# Antibody Swaps Against YmgB/AriR: Questions and Answers

The target is the biofilm development protein YmgB/AriR from an unclassified Enterobacter: MENNAALPSHSYQNHLYALEAEKQIISDITRELRKIKSFVTNKDIILALIHCIEQEKDALRNDIYRRALEQVVQRTPDDI

The starting antibody, with heavy (VH) and light (VL) variable domains each numbered sequentially as shown: VH: QVQLVESGPEMRKPGESLKISCKTSGYSFNLDWIAWVRQLPGKGLQWMGIIHPGDGETRYHPSVQGHVTMSTDSSLTTAYLQWSSLKASDTGIYYCARALQISPSYFIFGSWGQGTLVTVSS VL: DIQLTQSPDSLAVSLGERATINCKSSQSLYNSQFDDNDLAWYQHKSGQPPKLLFFWVSHRASGVSDRFSGSGSGTDFTLTIDNLQAEDVALYYCQHTYTLPTNFGQGTKLEIK

Co-folded model of the target and the binder:
Amino acid sequence: MENNAALPSHSYQNHLYALEAEKQIISDITRELRKIKSFVTNKDIILALIHCIEQEKDALRNDIYRRALEQVVQRTPDDI
Amino acid sequence: QVQLVESGPEMRKPGESLKISCKTSGYSFNLDWIAWVRQLPGKGLQWMGIIHPGDGETRYHPSVQGHVTMSTDSSLTTAYLQWSSLKASDTGIYYCARALQISPSYFIFGSWGQGTLVTVSS
Amino acid sequence: DIQLTQSPDSLAVSLGERATINCKSSQSLYNSQFDDNDLAWYQHKSGQPPKLLFFWVSHRASGVSDRFSGSGSGTDFTLTIDNLQAEDVALYYCQHTYTLPTNFGQGTKLEIK
Repeated sequence: MENNAALPSHSYQNHLYALEAEKQIISDITRELRKIKSFVTNKDIILALIHCIEQEKDALRNDIYRRALEQVVQRTPDDI
Repeated sequence: QVQLVESGPEMRKPGESLKISCKTSGYSFNLDWIAWVRQLPGKGLQWMGIIHPGDGETRYHPSVQGHVTMSTDSSLTTAYLQWSSLKASDTGIYYCARALQISPSYFIFGSWGQGTLVTVSS
Repeated sequence: DIQLTQSPDSLAVSLGERATINCKSSQSLYNSQFDDNDLAWYQHKSGQPPKLLFFWVSHRASGVSDRFSGSGSGTDFTLTIDNLQAEDVALYYCQHTYTLPTNFGQGTKLEIK
């Protein structure tokens, strides 16, 4: 995990590690995207997650998508 | 459903204090930034600042730094915008918005409050 | 500090025609990390909160009509509204969050001719 000086590295955000549900959602999205794209980027996954967040009315599932988005946004630079 | 509900219209005189609120629901309050955006009479939208409820980090537009204070109360899932001393030039409509971070440097404001009219006149 | 200049300031277009709104940035908004530009468009109708239309230039937000499209790169961006409808009467703003402070353009008022 890479720490940024601007992030509270000992904080709330570090304790929100990827849960198994968030990892599974990212995997499922990647698999669905592979059906129509030969190469899936982090941007592709982010776009799909934004759509899920916009559409999901259940607060618990919305939070899972949101946490998955944070995970993808905060990991390594842009190319998968 | 994500909702942001702002407090009602306010009338004040110059020099008075004011605190307006933005009550959120439908998502985990501490996960996303809240942005404040105003529209002054005859002007466009102006970003005022952004606050992260989870850790209290704030960033203000230089034009309002020192003039306004943003804060949150996580137990009430509510963001606040506060003046200690209003000016007539503060008259305008004030919006809160959920700021979704979609890249390390990029935020989108996808869900907005209905706006609070603040009128400051002698 | 990045400035956004919209043109025109106001625009009157007949129903069913095409409206075109331009946004020019004082510097490039291109982000090589995501191979896109950090430029969004918002619609602000009288008596309603602003509504996100596009982010990353051309990526449509939920609930935005296919009559709208966003394009451009670098410093020059365009919002296009085809087959203009009465409900499209609004102020339109471009916005960047490439750096803080984020800024909106001055806005473009769209009216029915």

Every structure and every binding outcome below is computed from predicted models, not measured.

## VH G54R

G54 sits in CDR-H2 and has no steady contact with the target. The swap puts a long, positively charged side chain there. Before VH G54R goes on the order sheet, tell me: does it hurt predicted binding to the target?

No, it is actually predicted to help, and G54R is carried forward into the reference. Yet R54 makes no steady contact either, so the contacts don't explain the gain. A general attraction between its positive charge and the target's nearby acidic E70 is possible, but that is only an inference.

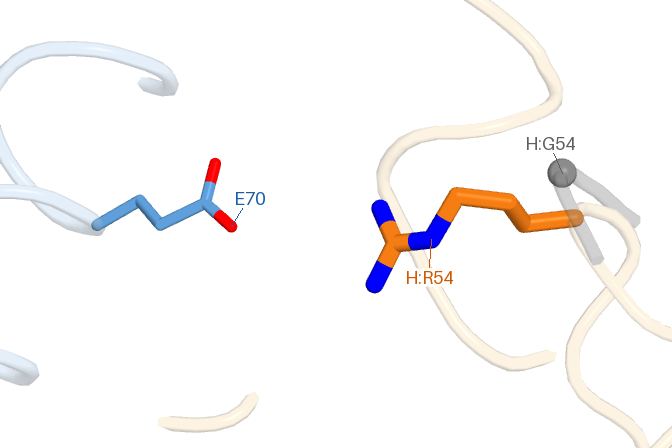
VH G54R, with the old side chain in gray, the new one in orange and the target's E70 in blue. Here and below, any dashes link polar atoms that lie close in one sampled model; the text follows the consensus of the predictions, so the two can differ.

## VH S103D with VL D36T

S103, in CDR-H3, only grazes the target's V73. D36, in CDR-L1, packs against the target's K43 and forms a salt bridge with it. Would it be possible for you to tell me how predicted binding shifts, if at all, when both are swapped?

It shifts sharply downward, and the reference stays as it was. The model gives no reliable placement for either new side chain. Threonine has no charge to offer K43, so losing that salt bridge probably contributes, but the two swaps came together and their shares can't be separated.

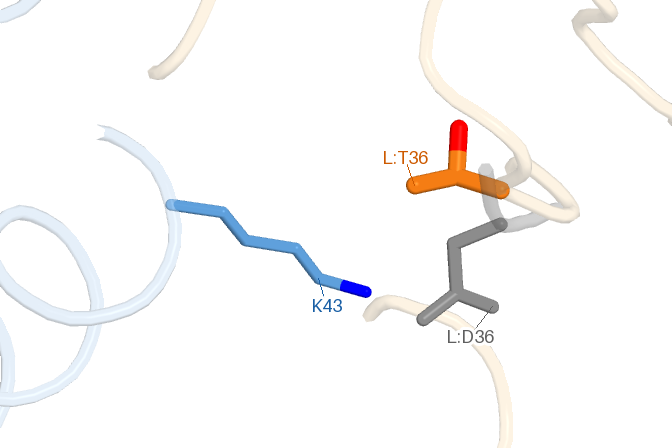
VL D36T laid onto the earlier design's pose, with the target's K43.

## VH L31V

L31, in CDR-H1, packs on the target's R66, and its backbone hydrogen-bonds to the same residue. I would be grateful to learn whether the L31V design is expected to keep, gain or lose binding to the target.

It is likely to keep it, so the reference doesn't change. V31 retains the backbone hydrogen bond and packs on both R66 and R67. Valine is a little smaller but still greasy, which probably explains why so little changes.

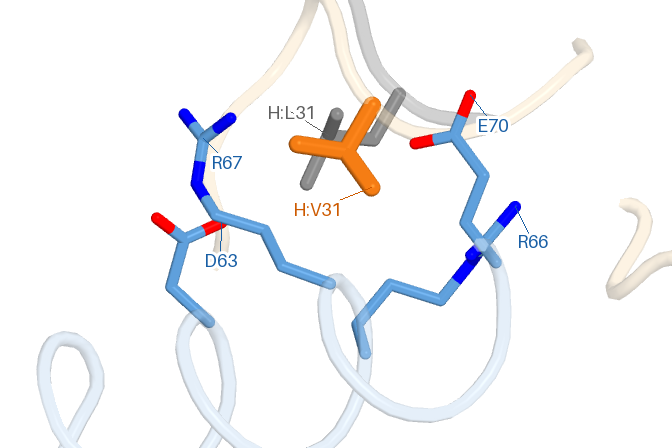
VH L31V, with the target's D63, R66, R67 and E70.

## VH I102M

I102, in CDR-H3, packs on the target's I50. The swap keeps the side chain hydrophobic but makes it longer and unbranched. Pick the right word for the I102M design's predicted binding: stronger or weaker?

Weaker, so I102 stays in the reference. M102 still packs on I50, but VL F34 no longer packs on the target's I46. The likely issue is shape rather than greasiness: a flexible, unbranched chain may fill this spot less well than compact isoleucine.

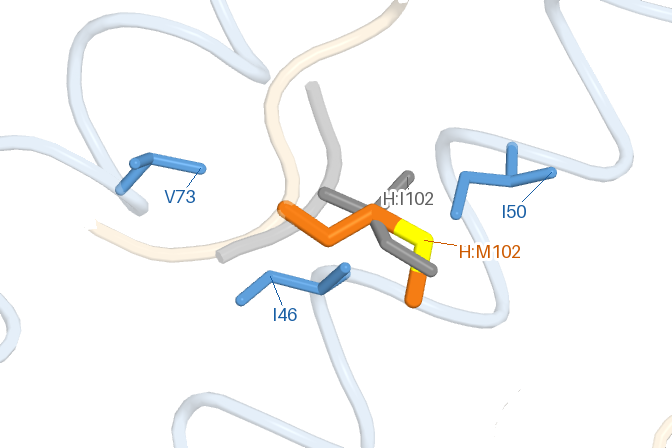
VH I102M, with the target's I46, I50 and V73.

## VL D35S

D35, in CDR-L1, comes only marginally close to the target's K43. True or false: D35S strengthens predicted binding to the target.

False; predicted binding is essentially unchanged, and the reference stands. S35 is just as marginal, although VH P104 now packs on the target's D78. A negative charge that never properly engages K43 probably has little to lose, unlike its neighbor D36, which forms a salt bridge.

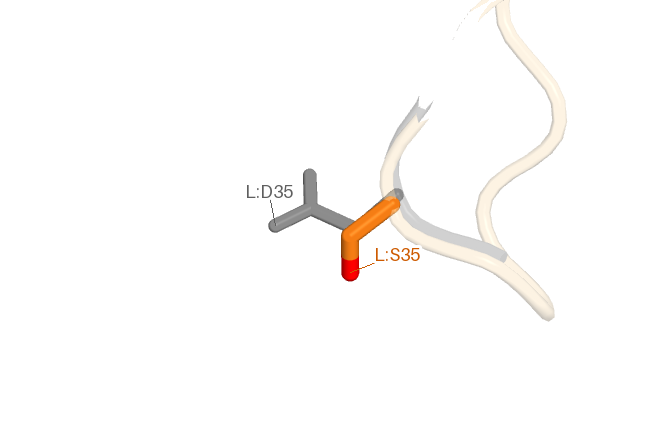
VL D35S, with no target residue close enough to be drawn.

## VH Y27R with VL W56V

Y27, in CDR-H1, lightly touches the target's A59, N62 and D63. W56, in CDR-L2, packs broadly on the target's K43, I46 and L47. Would this pair of swaps be a step backward for this binder?

Yes, predicted binding worsens greatly, and neither swap is kept. R27 packs on A59 and L60, while V56 has no steady contact. VH R54 gains a salt bridge with E70 and VH Q101 packs on V73, but the L31 backbone hydrogen bond to R66 disappears. Valine is probably too small to replace tryptophan's broad aromatic surface, though the pairing leaves the blame unassigned.

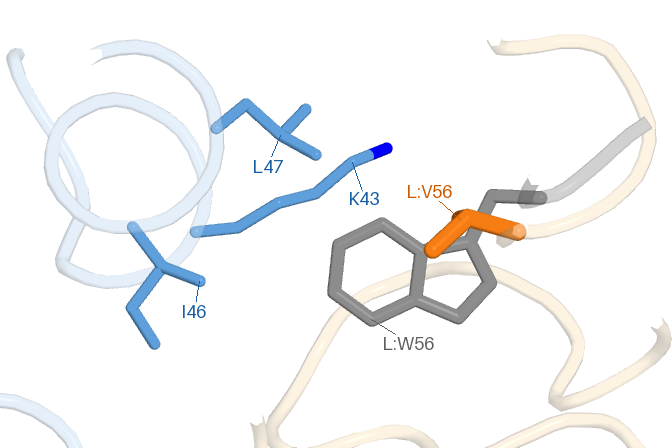
VL W56V, with the target's K43, I46 and L47.

## VH S28N

S28, in CDR-H1, hydrogen-bonds to the target's D63 through both its backbone and its side chain. Before S28N goes on the order sheet, tell me: does it hurt predicted binding to the target?

No, it's predicted to be essentially neutral, and the reference remains. N28 keeps a side-chain hydrogen bond to D63 but loses the backbone one. Elsewhere, VH P104 packs on V73 and D78, and VL Q33 packs on P77. Both side chains are small and polar, which fits the even result.

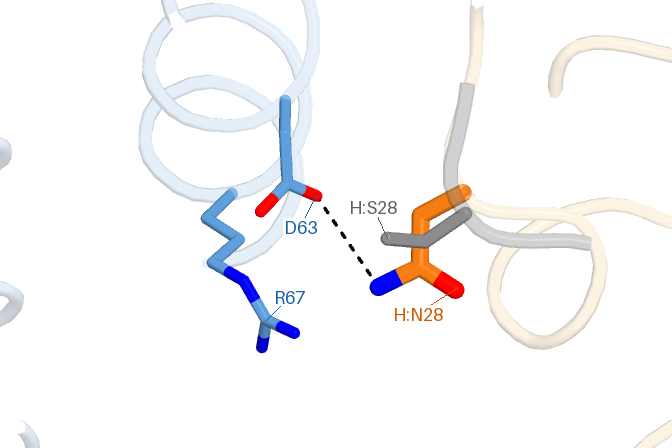
VH S28N, with the target's D63 and R67.

## VH I102Y

This swap returns to I102, which packs on the target's I50, and puts a large aromatic ring there. Would it be possible for you to tell me how predicted binding shifts, if at all, with the I102Y design?

It shifts downward, and isoleucine stays. Y102 packs on I50 and L69, VH Y27 packs on R66, P104 packs on D78, and R54 pairs with E70. Against that, the L31 backbone bond to R66 and F34's packing on I46 are lost. Added contacts don't rescue the design. Since methionine also falls short here, the spot probably favors isoleucine's compact shape.

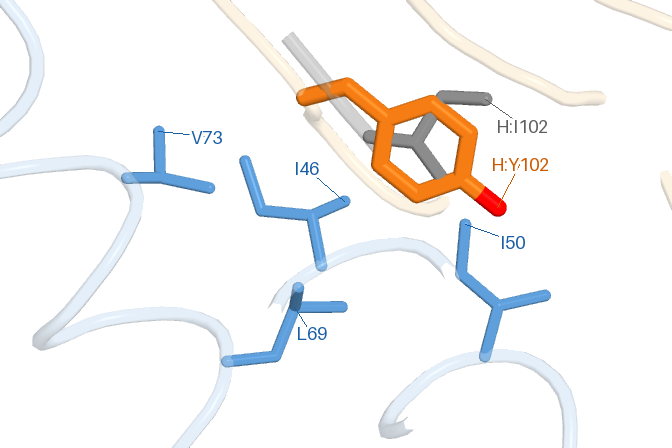
VH I102Y, with the target's I46, I50, L69 and V73.

## VL Q33R

Q33, in CDR-L1, packs on the target's T76 and hydrogen-bonds to that residue's backbone. I would be grateful to learn whether the Q33R design is expected to keep, gain or lose binding to the target.

It is likely to keep it, so Q33 stays in the reference. R33 packs on T76, P77 and D78, hydrogen-bonds to the backbone of P77, and forms a salt bridge with D78. Opposite charges explain the new bridge, but not why it brings no predicted gain.

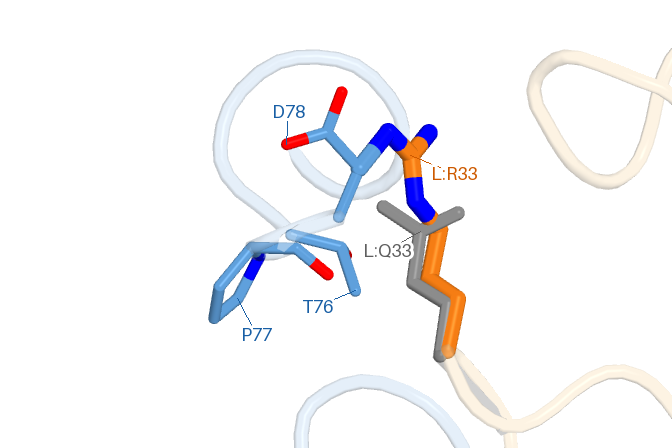
VL Q33R, with the old binder laid onto the new pose and the target's T76, P77 and D78.

## VL H59L

H59, in CDR-L2, packs on the target's L47. Pick the right word for the H59L design's predicted binding: stronger or weaker?

Neither; the two are predicted to be about equal, and the reference is unchanged. L59 packs on L47 too, while R54 pairs with E70 and Q101 packs on V73. Either side chain can apparently cover this leucine.

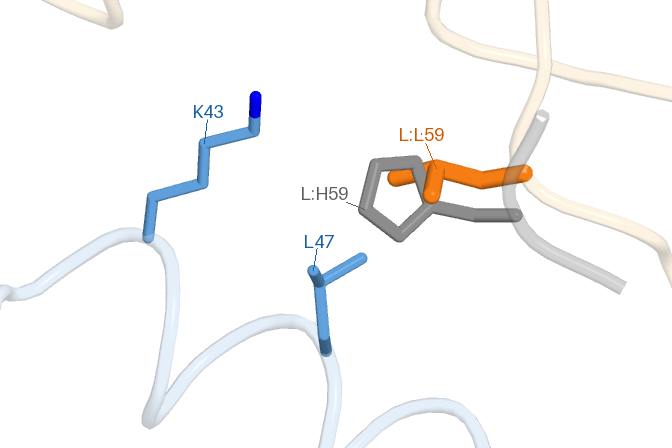
VL H59L, with the target's K43 and L47.

## VL S62V

S62, in CDR-L2, packs on the target's E54, hydrogen-bonds to it through the backbone, and reaches Q55 with a side-chain hydrogen bond. True or false: S62V strengthens predicted binding to the target.

False; predicted binding is essentially unchanged, and S62 stays. V62 keeps the backbone bond and packs on H51, E54 and Q55, but its nonpolar side chain can't hydrogen-bond to Q55. The added packing may offset that loss. R54 also pairs with E70, and Q33 packs on P77.

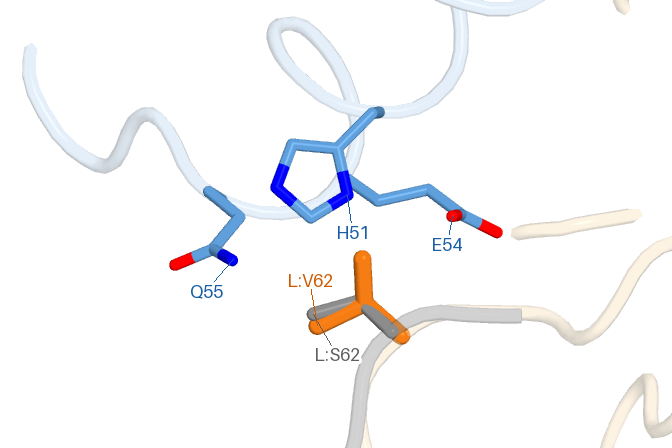
VL S62V, with the target's H51, E54 and Q55.

## VH S105R with VL A61R

S105, in CDR-H3, has no steady contact. A61, in CDR-L2, only brushes the target's E54. Both become arginine. Would this pair be a step backward for this binder?

No, it is predicted to be a step forward, and both swaps join the reference. R105 forms a salt bridge with D79, and R61 forms one with E54. R54 also pairs with E70, P104 packs on D78, and Q33 packs on D79. Positive charges facing acidic residues are a plausible cause, but this design can't say which arginine matters more.

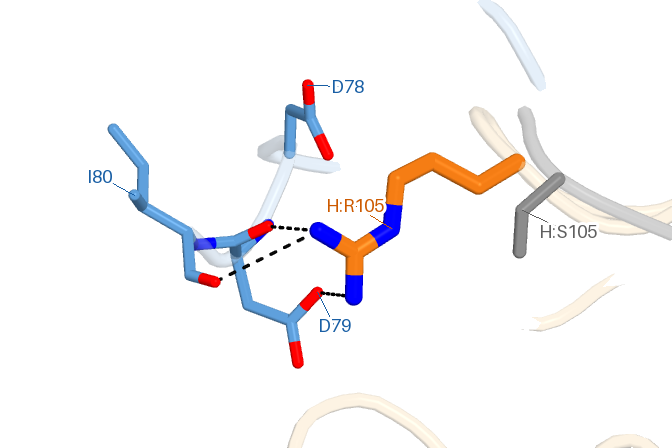
VH S105R, with the target's D78, D79 and I80.

## VH P104Q

P104, in CDR-H3, packs on the target's D78. The swap replaces a rigid, nonpolar side chain with a polar one. Before P104Q goes on the order sheet, tell me: does it hurt predicted binding to the target?

No, it is actually predicted to help, and Q104 enters the reference. Its side chain hydrogen-bonds to the backbone of T76, something proline's side chain cannot do; that probably contributes. Nearby, VL N31 hydrogen-bonds to D78 and S32 packs on D79, while Q33 loses its packing on D79.

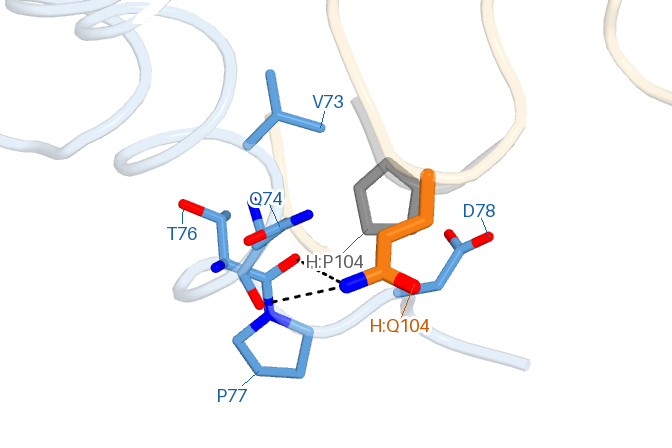
VH P104Q, with the target's V73, Q74, T76, P77 and D78.

## VL Q33F

Q33 now packs on the target's T76 and P77. Would it be possible for you to tell me how predicted binding shifts, if at all, with the Q33F design?

It doesn't shift, and the reference keeps Q33. F33 packs on P77, D78, D79 and I80. VH S103 and the backbone of Q104 gain hydrogen bonds to D78, and F34 packs on D78. In exchange, R105 loses its salt bridge with D78, and S32 loses its hydrogen bonds to D79. The broad ring's extra packing may simply be offset by those polar losses.

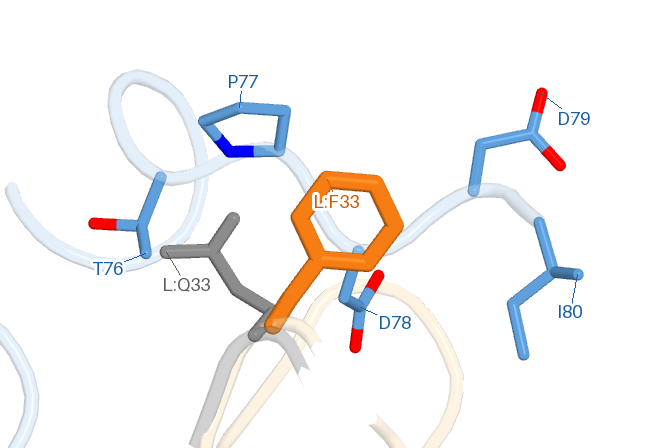
VL Q33F, with the target's T76, P77, D78, D79 and I80.

## VH G110R

G110, in CDR-H3, has no steady contact with the target. I would be grateful to learn whether the G110R design is expected to keep, gain or lose binding to the target.

It is likely to keep it, so glycine stays in the reference. R110 only skims I53 and E54. A positive charge near acidic E54 might sound useful, but no salt bridge appears, which may be why nothing is gained.

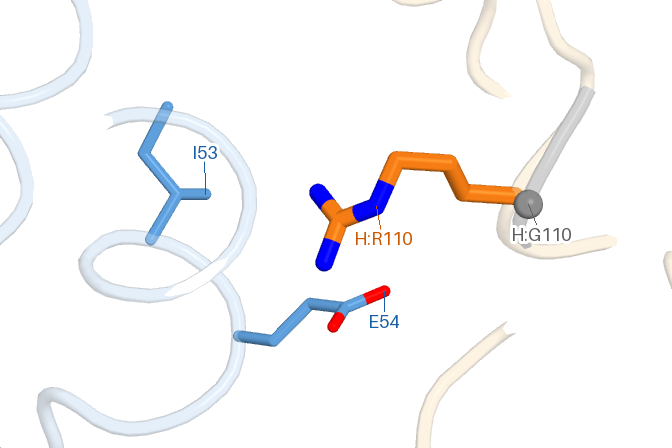
VH G110R, with the old binder laid onto the new pose and the target's I53 and E54.

## VH R105S

R105 now packs on the target's D78 and I80 and forms salt bridges with D78 and D79. This swap restores the original serine. Pick the right word for the R105S design's predicted binding: stronger or weaker?

Weaker, so R105 stays. S105 has no steady contact, and both Q104's hydrogen bond to T76 and N31's to D78 vanish. Q33 trades packing on P77 for D78. Serine is short and uncharged, so it probably cannot replace arginine's pairing with the acidic residues. Here R105 is tested alone, which supports its value in this reference.

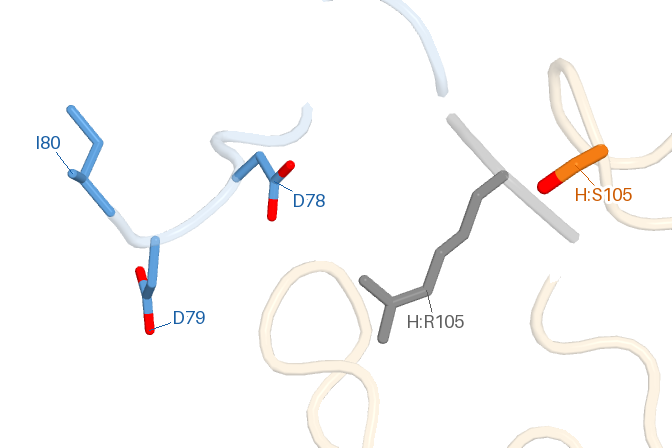
VH R105S, with the target's D78, D79 and I80.

## VH Q104S with VH R105S

Q104 hydrogen-bonds to the backbone of the target's T76; R105 packs on D78 and I80 and bridges D78 and D79. True or false: swapping both to serine strengthens predicted binding to the target.

False; predicted binding gets weaker, and the reference keeps both residues. S104 barely meets V73 and D78, S105 has no steady contact, and the whole pose shifts. N31 loses its bond to D78, and S32 loses its backbone bond to and packing on D79. Losing arginine's charge is a likely factor, since R105S alone also weakens the prediction; the share owed to Q104S remains unknown.

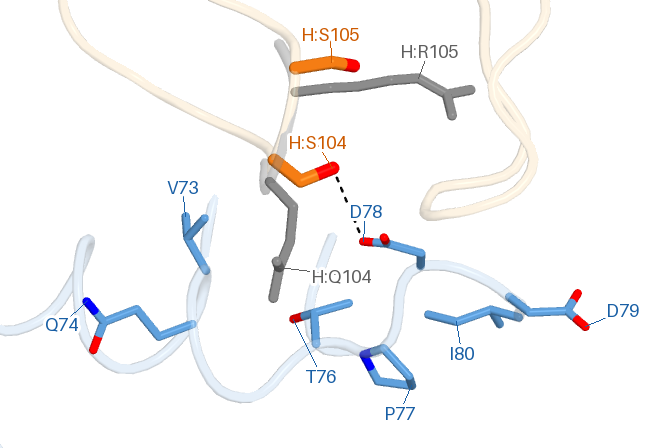
VH Q104S with VH R105S, with the target's V73, Q74, T76, P77, D78, D79 and I80.

## The final design

The best design carries VH G54R, P104Q and S105R, plus VL A61R. It is predicted to bind far better than the start, though its modelled interface is only moderately confident.

The final sequence: VH: QVQLVESGPEMRKPGESLKISCKTSGYSFNLDWIAWVRQLPGKGLQWMGIIHPRDGETRYHPSVQGHVTMSTDSSLTTAYLQWSSLKASDTGIYYCARALQISQRYFIFGSWGQGTLVTVSS VL: DIQLTQSPDSLAVSLGERATINCKSSQSLYNSQFDDNDLAWYQHKSGQPPKLLFFWVSHRRSGVSDRFSGSGSGTDFTLTIDNLQAEDVALYYCQHTYTLPTNFGQGTKLEIK

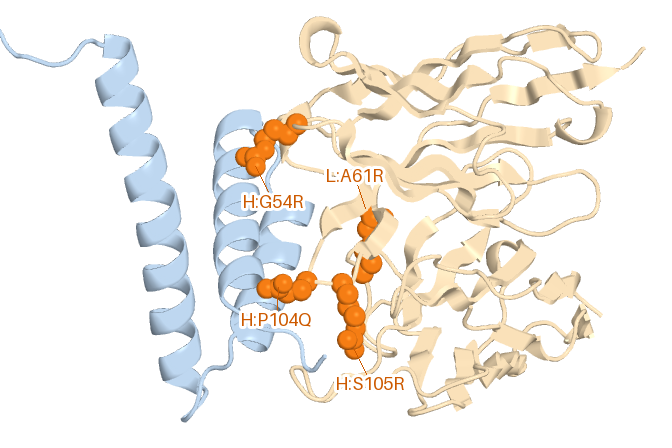
The whole final complex, with the target in pale blue, the binder in pale orange and the side chains that differ from the start as orange spheres.

## What this target wants from a binder

The predictions favor positive charge against the target's acidic tail. VH R105, facing D78 and D79, has the clearest support. VL R61, facing E54, looks sensible but was only tried alongside R105. VH R54 helps for reasons the contacts leave open. Charge is not a universal remedy, though: arginine at VL 33 or VH 110 brings no predicted gain.

At VH 104, a polar side chain that can reach the backbone of T76 is favored over proline. At VH 102, keep isoleucine, which packs on I50; methionine and tyrosine both weaken the prediction.

On the light chain, an acidic residue at D36 suits K43, and a broad aromatic at W56 suits K43, I46 and L47. Avoid removing either, with the caution that each was lost only alongside another swap.

Several positions look tolerant of the changes tried: VH 28 and 31, and VL 33, 35, 59 and 62. There, a new contact alone is a poor reason to expect stronger binding.